# Designing a nanobody against GldC

The target is GldC, a gliding motility protein from Saprospiraceae. The site spans a helical face and neighbouring strands and loops.

Target sequence: MSTSSEIIVRISLDENKVPNHIEWQASEGGQKHPAESKSVFLSLLDKDTLDTSTLFLWTKECQVAEMDRNVFYALGSMADGYYKATQNTELANEMRRFVQYFGEKTGIIKPEAKI

Starting nanobody: QVQLQESGGGLVQAGGSLRLSCAASGTTFRFKKMGWYRQAPGKQREWVAGIPYDGAASYADFVKGRFTISRDNAKNTVFLQMNSLKPEDTAVYYCNRVGILDYDGGDPWGKGTQVTVSS

Co-folded model of the target and the binder:
Amino acid sequence: MSTSSEIIVRISLDENKVPNHIEWQASEGGQKHPAESKSVFLSLLDKDTLDTSTLFLWTKECQVAEMDRNVFYALGSMADGYYKATQNTELANEMRRFVQYFGEKTGIIKPEAKI
Amino acid sequence: QVQLQESGGGLVQAGGSLRLSCAASGTTFRFKKMGWYRQAPGKQREWVAGIPYDGAASYADFVKGRFTISRDNAKNTVFLQMNSLKPEDTAVYYCNRVGILDYDGGDPWGKGTQVTVSS
Repeated sequence: MSTSSEIIVRISLDENKVPNHIEWQASEGGQKHPAESKSVFLSLLDKDTLDTSTLFLWTKECQVAEMDRNVFYALGSMADGYYKATQNTELANEMRRFVQYFGEKTGIIKPEAKI
Repeated sequence: QVQLQESGGGLVQAGGSLRLSCAASGTTFRFKKMGWYRQAPGKQREWVAGIPYDGAASYADFVKGRFTISRDNAKNTVFLQMNSLKPEDTAVYYCNRVGILDYDGGDPWGKGTQVTVSS
């Protein structure tokens, strides 16, 4: 038997059309209340035209370091998802090397332990 | 061919402790938020704890204070230290990547490791 799931993202804008509140809730995963987020990225591949529609928003409270963290994990997830979808080990590994580099440059990944 | 292998379960009396381990073959936990889940007979699988690649662990309300999740990124391994075990902790324990939905479309579930807590 198949099941379906929902994810609802609600984006509020200020008078200048700048996001000032992002909340989301999934029908699964045990959420009892909407969760607040500082950023959302969506990438939707149209099944007929193959156009990719993207949305990348963040609230004014999102700090650079928080965006670094957000992008670091998003890139890692994309590398993994790309591998699972395509089995292209070589490109997936190149993506993972960039995620490593990104993490080191942003300070999310600490250098090797010093002796 | 990703395979997740949980271990460390067993039979223990209430108040006892166990340490669960999770290892993967065919993939790496690097750059992923990893978690532990459990499933008692006749119930849905539920999230227990999660730990990002770097950063603070998080816990379900029912286990906070008794369990500690940790990871060894060099060994591609995640652990769950379980203390002060109660009979209601009896379940099969699984590790997997933490996603927004229970189903993330990627990694198959392992066989799990049985934890049985007798009163």

Numbering is sequential along each chain, with no antibody scheme. All structures and binding outcomes here are computational estimates, and none has been measured. Each round alters the reference, the best design so far. Residues belong to the nanobody unless marked as the target's.

## The helical face

Round 1 changes Phe31 to Ile, Tyr53 to Asn, Asp54 to Glu and Arg97 to Tyr. Phe31 (CDR1) lies against target Phe72, Val99, Gln100 and Ile109, and Tyr53 (CDR2) against target Phe72 and Tyr73. Asp54 forms a salt bridge to target Arg69, and Arg97 (CDR3) one to target Asp80. Should these changes be made, recognition is predicted to deteriorate. No reliable pose emerges, perhaps because two aromatic rings go at once.

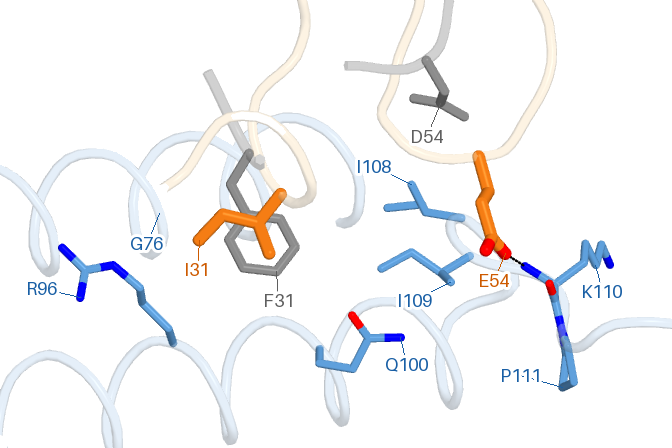
Phe31 to Ile and Asp54 to Glu near target Gln100 and Ile109, with old side chains gray, new ones orange and target residues blue. Dashes in these pictures mark polar contacts in a single prediction; a bond that most other predictions lack is treated as absent in the text.

Round 2 changes Arg30 to Ile, Lys32 to Gly, Ala56 to Ile and Gly99 to Ser. Arg30 hydrogen-bonds to target Gln100, Lys32 pairs with target Asp80, and the others make no lasting contact. Predicted binding remains comparable, and the reference stays. Both bonds vanish, while Asp107 gains packing against target Lys84, so neither bond seems indispensable here.

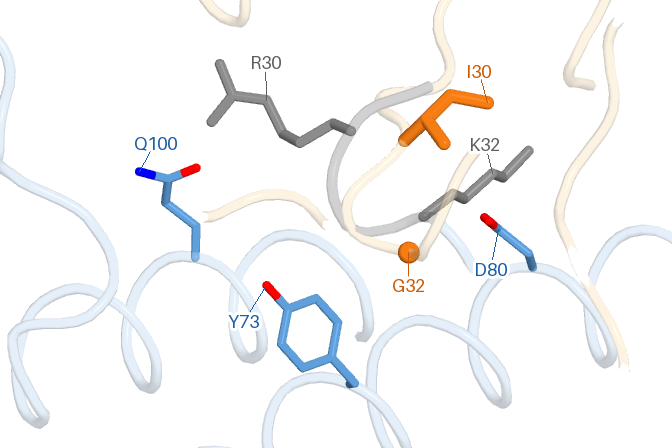
Lys32 to Gly and Arg30 to Ile, with target Tyr73, Asp80 and Gln100.

Round 3 examines Asp54 to Phe and Leu101 to Tyr. Besides its salt bridge, Asp54 hydrogen-bonds to target Tyr73, while Leu101 (CDR3) rests on target Ser5 and Ile7. Modelled binding is diminished, and the placement is uncertain. A phenyl ring cannot replace a carboxylate's polar bonds, which may be the cause.

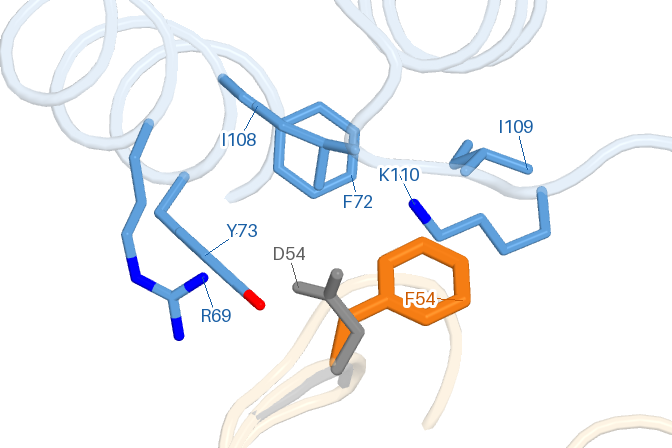
Asp54 to Phe overlaid on the reference pose, near target Arg69 and Tyr73.

Round 4 changes Pro52 to Asn, Asp54 to Ala, Leu101 to Ile and Gly106 to Ala. Beside the contacts of Asp54 and Leu101, Pro52 grazes target Arg69 and Tyr73, and Gly106 grazes target Lys84. Incorporating these is expected to reduce affinity. The complex is unresolved, and losing Asp54's charge is again a suspect.

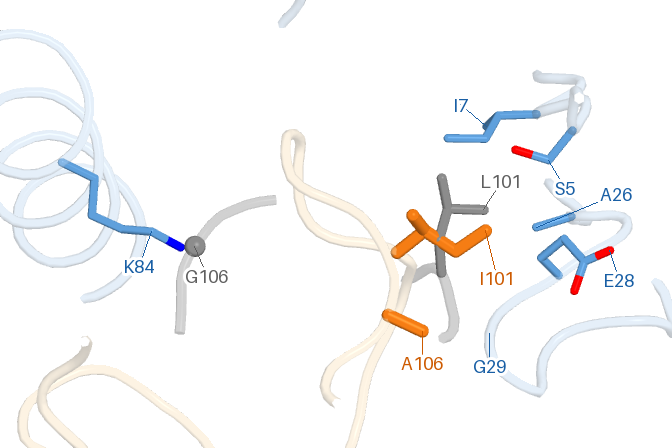
Leu101 to Ile and Gly106 to Ala, with target Ser5, Ile7 and Lys84.

## The Glu28 loop and the aromatic patch

Round 5 changes Asp102 and Asp107 to Tyr. Asp102's backbone hydrogen-bonds to target Glu28 despite their like charges, and Asp107 pairs with target Lys84. This pair of changes weakens predicted affinity and leaves no trustworthy pose. Any relief of repulsion may be outweighed by the lost salt bridge.

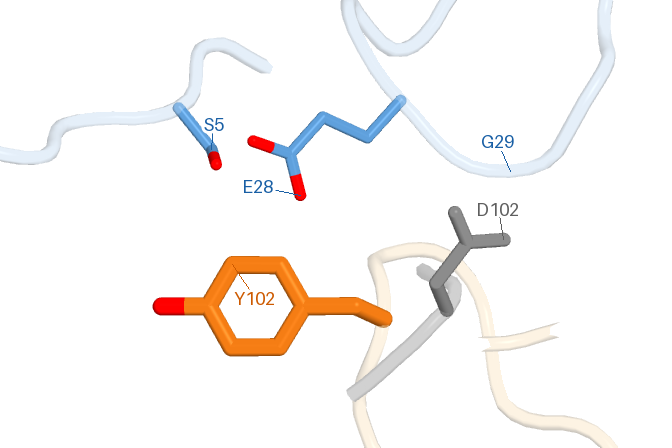
Asp102 to Tyr beside target Ser5, Glu28 and Gly29.

Round 6 combines Asp54 to Phe with Asp102 to Tyr, replacing the partners of target Arg69 and Glu28. With both made, recognition should deteriorate, according to the prediction. The pose is again unclear. Keeping Leu101 and Asp107 evidently does not rescue these two aromatics.

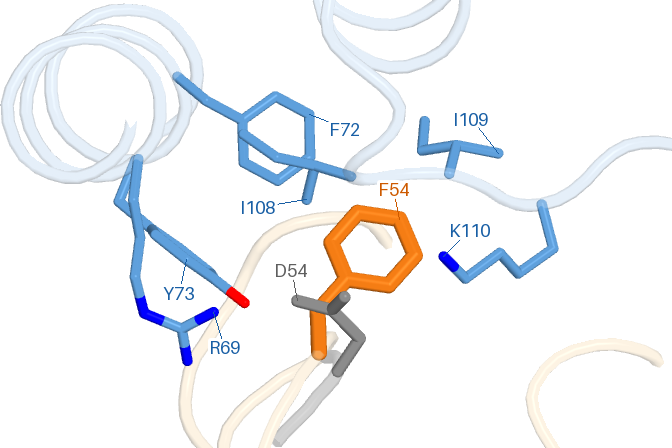
Asp54 to Phe superimposed on the reference pose, with target Arg69, Phe72 and Tyr73.

Round 7 changes Phe31 to Val, Leu101 to Asp, Asp102 to Lys and Gly106 to Tyr. These positions meet target Phe72, Ile7, Glu28 and Lys84, respectively. Computed binding deteriorates, with no dependable placement. Lysine could complement target Glu28, but shrinking one hydrophobic contact and charging another probably costs more.

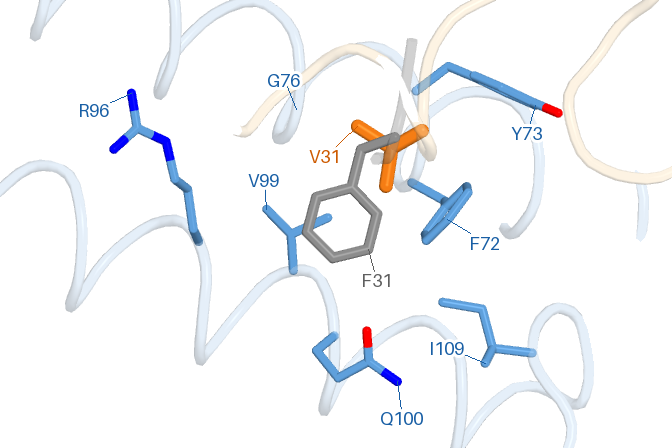
Phe31 to Val among target Phe72, Val99, Gln100 and Ile109.

Round 8 examines Phe31 to Ile, Tyr53 to Met, Arg97 to Leu and Leu101 to Ile. The originals flank target Phe72, pair with target Asp80 and cover target Ile7. Predicted binding is diminished, and the docking is uncertain. All the replacements are hydrophobic, which suggests that greasiness alone cannot stand in for shape and charge.

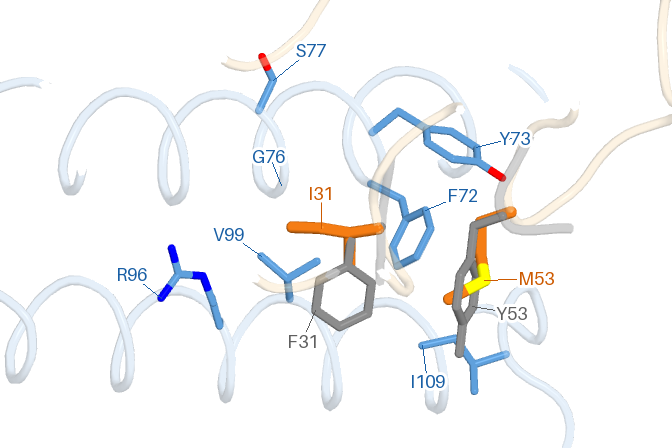
Phe31 to Ile and Tyr53 to Met laid over the reference pose, near target Phe72 and Tyr73.

## CDR2 and target Arg69

Round 9 changes Pro52 to Glu, Tyr53 to Arg, Gly55 to Ser and Asp102 to Trp. Pro52 and Gly55 brush target Arg69, Tyr53 lies against target Phe72 and Tyr73, and Asp102 meets target Glu28. Incorporating these is predicted to reduce affinity. No clear pose forms, possibly because arginine fits the aromatic patch poorly.

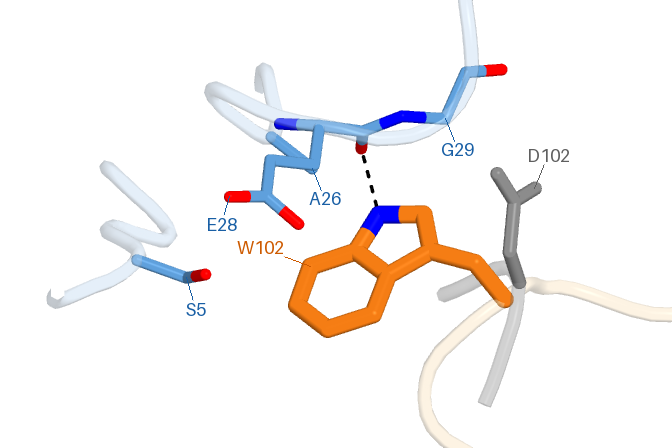
Asp102 to Trp beside target Ala26, Glu28 and Gly29.

Round 10 changes Pro52 and Tyr103 to Ser. The proline only skims target Arg69 and Tyr73, and the tyrosine target Glu28. The pair greatly improves predicted affinity and becomes the reference. Ser52 hydrogen-bonds to target Arg69, while Asp54 loses its backbone bond to that residue. Phe31 reaches target Gly76, and Gly105's backbone bonds to target Lys84. Ser103 makes no lasting contact. Replacing rigid proline may let CDR2 settle better, though neither change is tested alone.

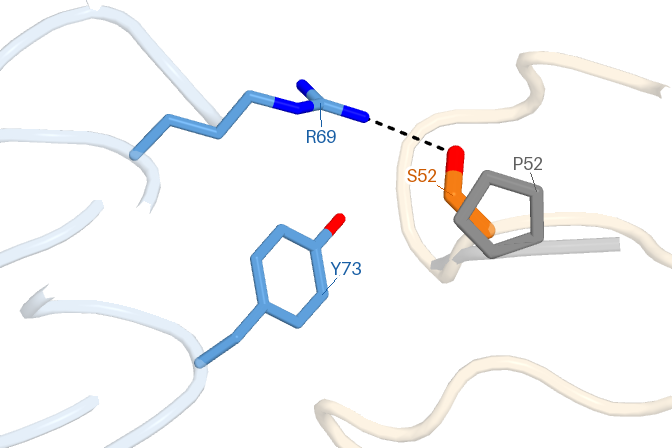
Pro52 to Ser with target Arg69 and Tyr73.

Round 11 changes Asp54 to Ala, Ile100 to Leu, Leu101 to Phe and Ser103 to Tyr. Asp54 holds target Arg69 and Tyr73, Ile100 sits on target Ile7 and Trp24, Leu101 spans target Ser5, Ile7 and Glu28, and Ser103 is free. Should these be made, predicted recognition deteriorates sharply. No credible pose remains. Every variant lacking Asp54 has fared worse, though always alongside other changes.

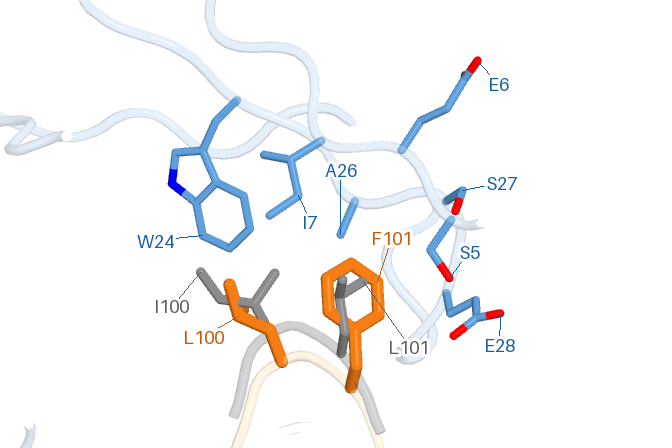
Leu101 to Phe and Ile100 to Leu, with target Ile7, Trp24 and Glu28.

Round 12 changes Phe31 to Trp and Asp102 to Asn. Phe31 nestles among target Phe72, Gly76, Arg96, Val99 and Gln100, and Asp102 still bonds to target Glu28. Modelled binding deteriorates greatly, and the pose becomes unreliable. Since smaller residues also appear in weaker designs, the pocket may fit phenylalanine closely.

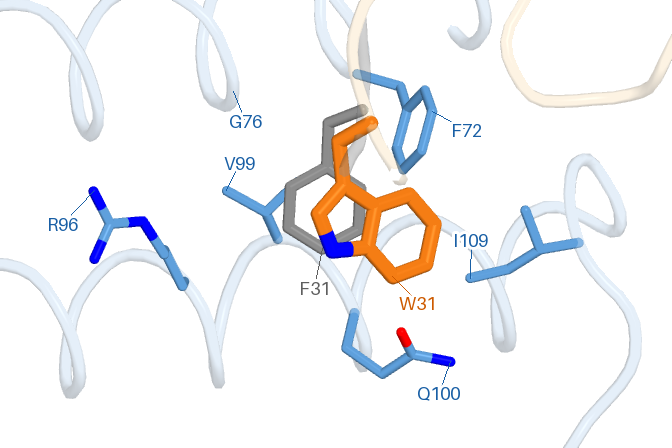
Phe31 to Trp placed on the reference pose, among target Phe72, Arg96 and Val99.

Round 13 examines Arg30 to Leu and Ala56 to Ser. Arg30 bonds to target Gln100, and Ala56 lightly meets target Arg69. Predicted binding is greatly diminished, with no convincing placement. The contacts do not explain this well, since round 2 tolerates isoleucine at both positions.

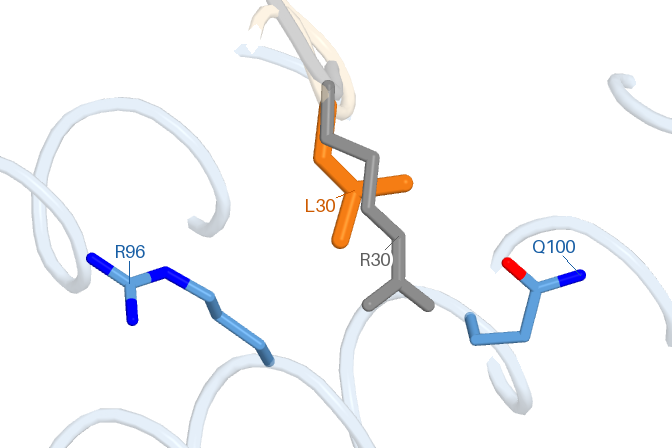
Arg30 to Leu overlaid on the reference pose, near target Arg96 and Gln100.

Round 14 changes Ser52 to Gln and Ala56 to Leu. Ser52 hydrogen-bonds to target Arg69, which Ala56 just reaches. Incorporating both is predicted to boost affinity, giving a new reference. Gln52 gives up that bond and lies against target Tyr73, Leu56 leans on target Arg69, and Asp102 gains packing with target Glu28. The longer side chains probably cover more surface, and arginine's hydrocarbon stem can suit a leucine.

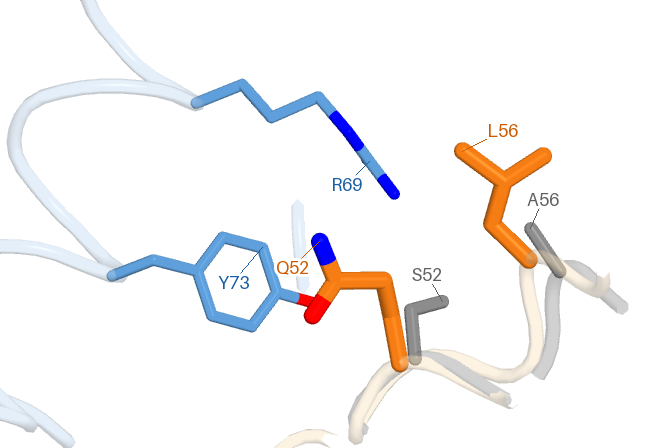
Ser52 to Gln and Ala56 to Leu, with target Arg69 and Tyr73.

## The strands and the Phe31 pocket

Round 15 changes Leu101 to Phe, Asp102 to Glu, Ser103 to Tyr and Gly105 to Leu. Leu101 covers target Ser5, Ile7 and Glu28, Asp102 and marginally Ser103 meet target Glu28, and Gly105's backbone bonds to target Lys84. The set improves predicted affinity and is carried forward. Phe101 adds target Ala26, Tyr103 touches and hydrogen-bonds to target Ser5, and Leu105 keeps the backbone bond. Glu102 disengages, and Lys32 loses its salt bridge to target Asp80. Wider strand coverage and less repulsion probably help. Phe101 and Tyr103 also appear in round 11, which points to the other changes there as the problem.

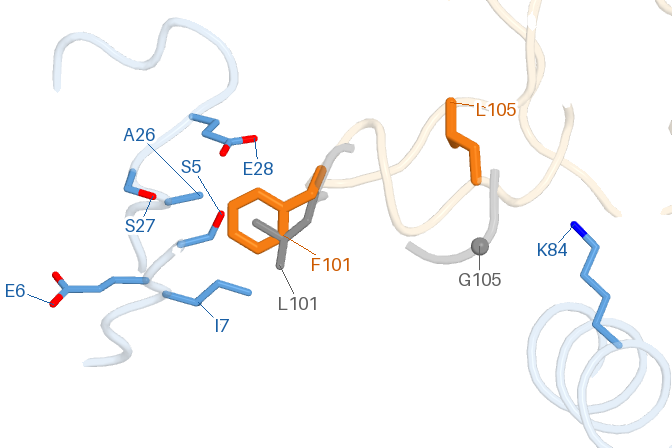
Leu101 to Phe and Gly105 to Leu, with target Ser5, Ile7, Ala26 and Lys84.

Round 16 changes Phe31 to Tyr and Gln52 to Ser. Phe31 contacts target Phe72, Arg96, Val99 and Gln100, and Gln52 target Tyr73. With both made, recognition is expected to deteriorate sharply. Tyr31 gains hydrogen bonds to target Gln100 but loses target Arg96, and Ser52 bonds to target Arg69 again. Serine serves well in round 10, so suspicion falls more on the hydroxyl added to a snug pocket.

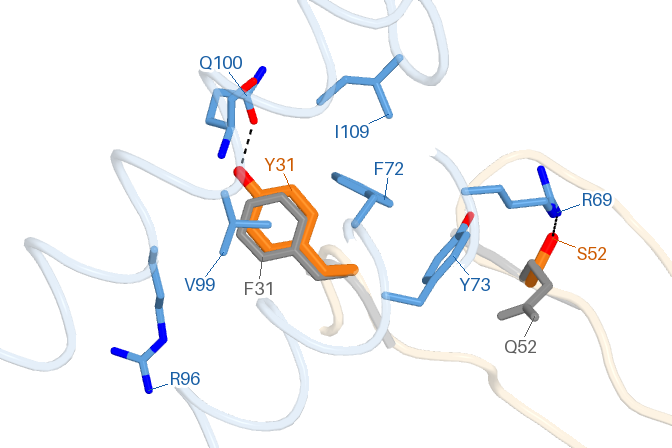
Phe31 to Tyr and Gln52 to Ser, with target Arg69, Tyr73 and Gln100.

Round 17 changes Ile100 to Tyr and Asp107 to Asn. Ile100 rests on target Ile7 and Trp24, and Asp107 pairs with target Lys84. Computed binding deteriorates greatly. Tyr100 leaves target Ile7, stretching from target Trp24 along the Glu28 loop, and Phe101 loses target Ser5. Asn107 makes no lasting contact, although Lys32 regains its salt bridge. The new contacts apparently cannot repay the disturbed strand packing and lost charge pair.

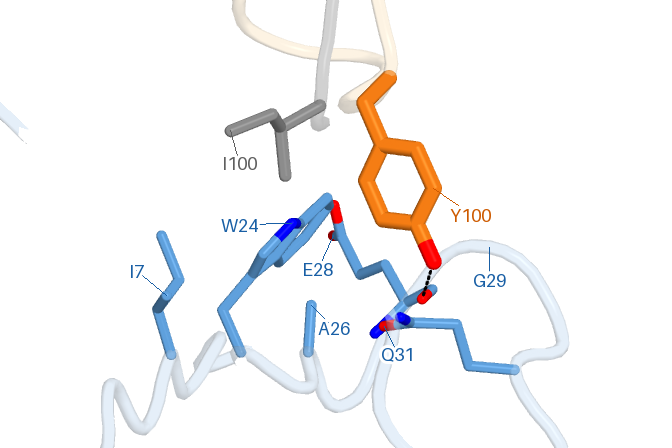
Ile100 to Tyr with target Ile7, Trp24, Ala26 and Glu28.

## What GldC wants from a binder

The best design comes from round 15 and is predicted to bind far better than the start. It carries Gln52, Leu56, Phe101, Glu102 and Leu105, with the original Tyr103 restored.

Final nanobody: QVQLQESGGGLVQAGGSLRLSCAASGTTFRFKKMGWYRQAPGKQREWVAGIQYDGLASYADFVKGRFTISRDNAKNTVFLQMNSLKPEDTAVYYCNRVGIFEYDLGDPWGKGTQVTVSS

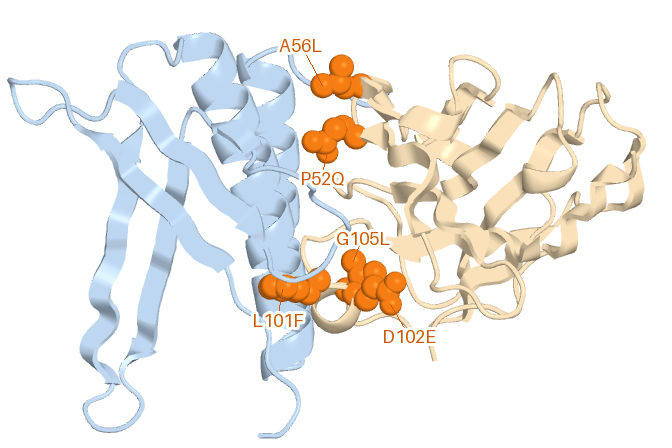
The final complex, with the target pale blue, the binder pale orange and side chains that differ from the start as orange spheres.

On the helices, the predictions favor Phe31 in the pocket by target Phe72 and Val99, Tyr53 against target Tyr73, and Asp54 paired with target Arg69, flanked by Gln52 and Leu56 for packing. On the strands, they favor compact, hydrophobic Ile100 over target Ile7 and Trp24, with aromatics at 101 and 103. At the rim, they favor Asp107 opposite target Lys84 and Arg30 reaching target Gln100 and Glu112, while Lys32's salt bridge appears dispensable.

They argue against resizing Phe31 or adding a hydroxyl to it, replacing Tyr53, enlarging Ile100, and removing the acids at 54 and 107. Every round combines changes, so these preferences for single positions remain inferences.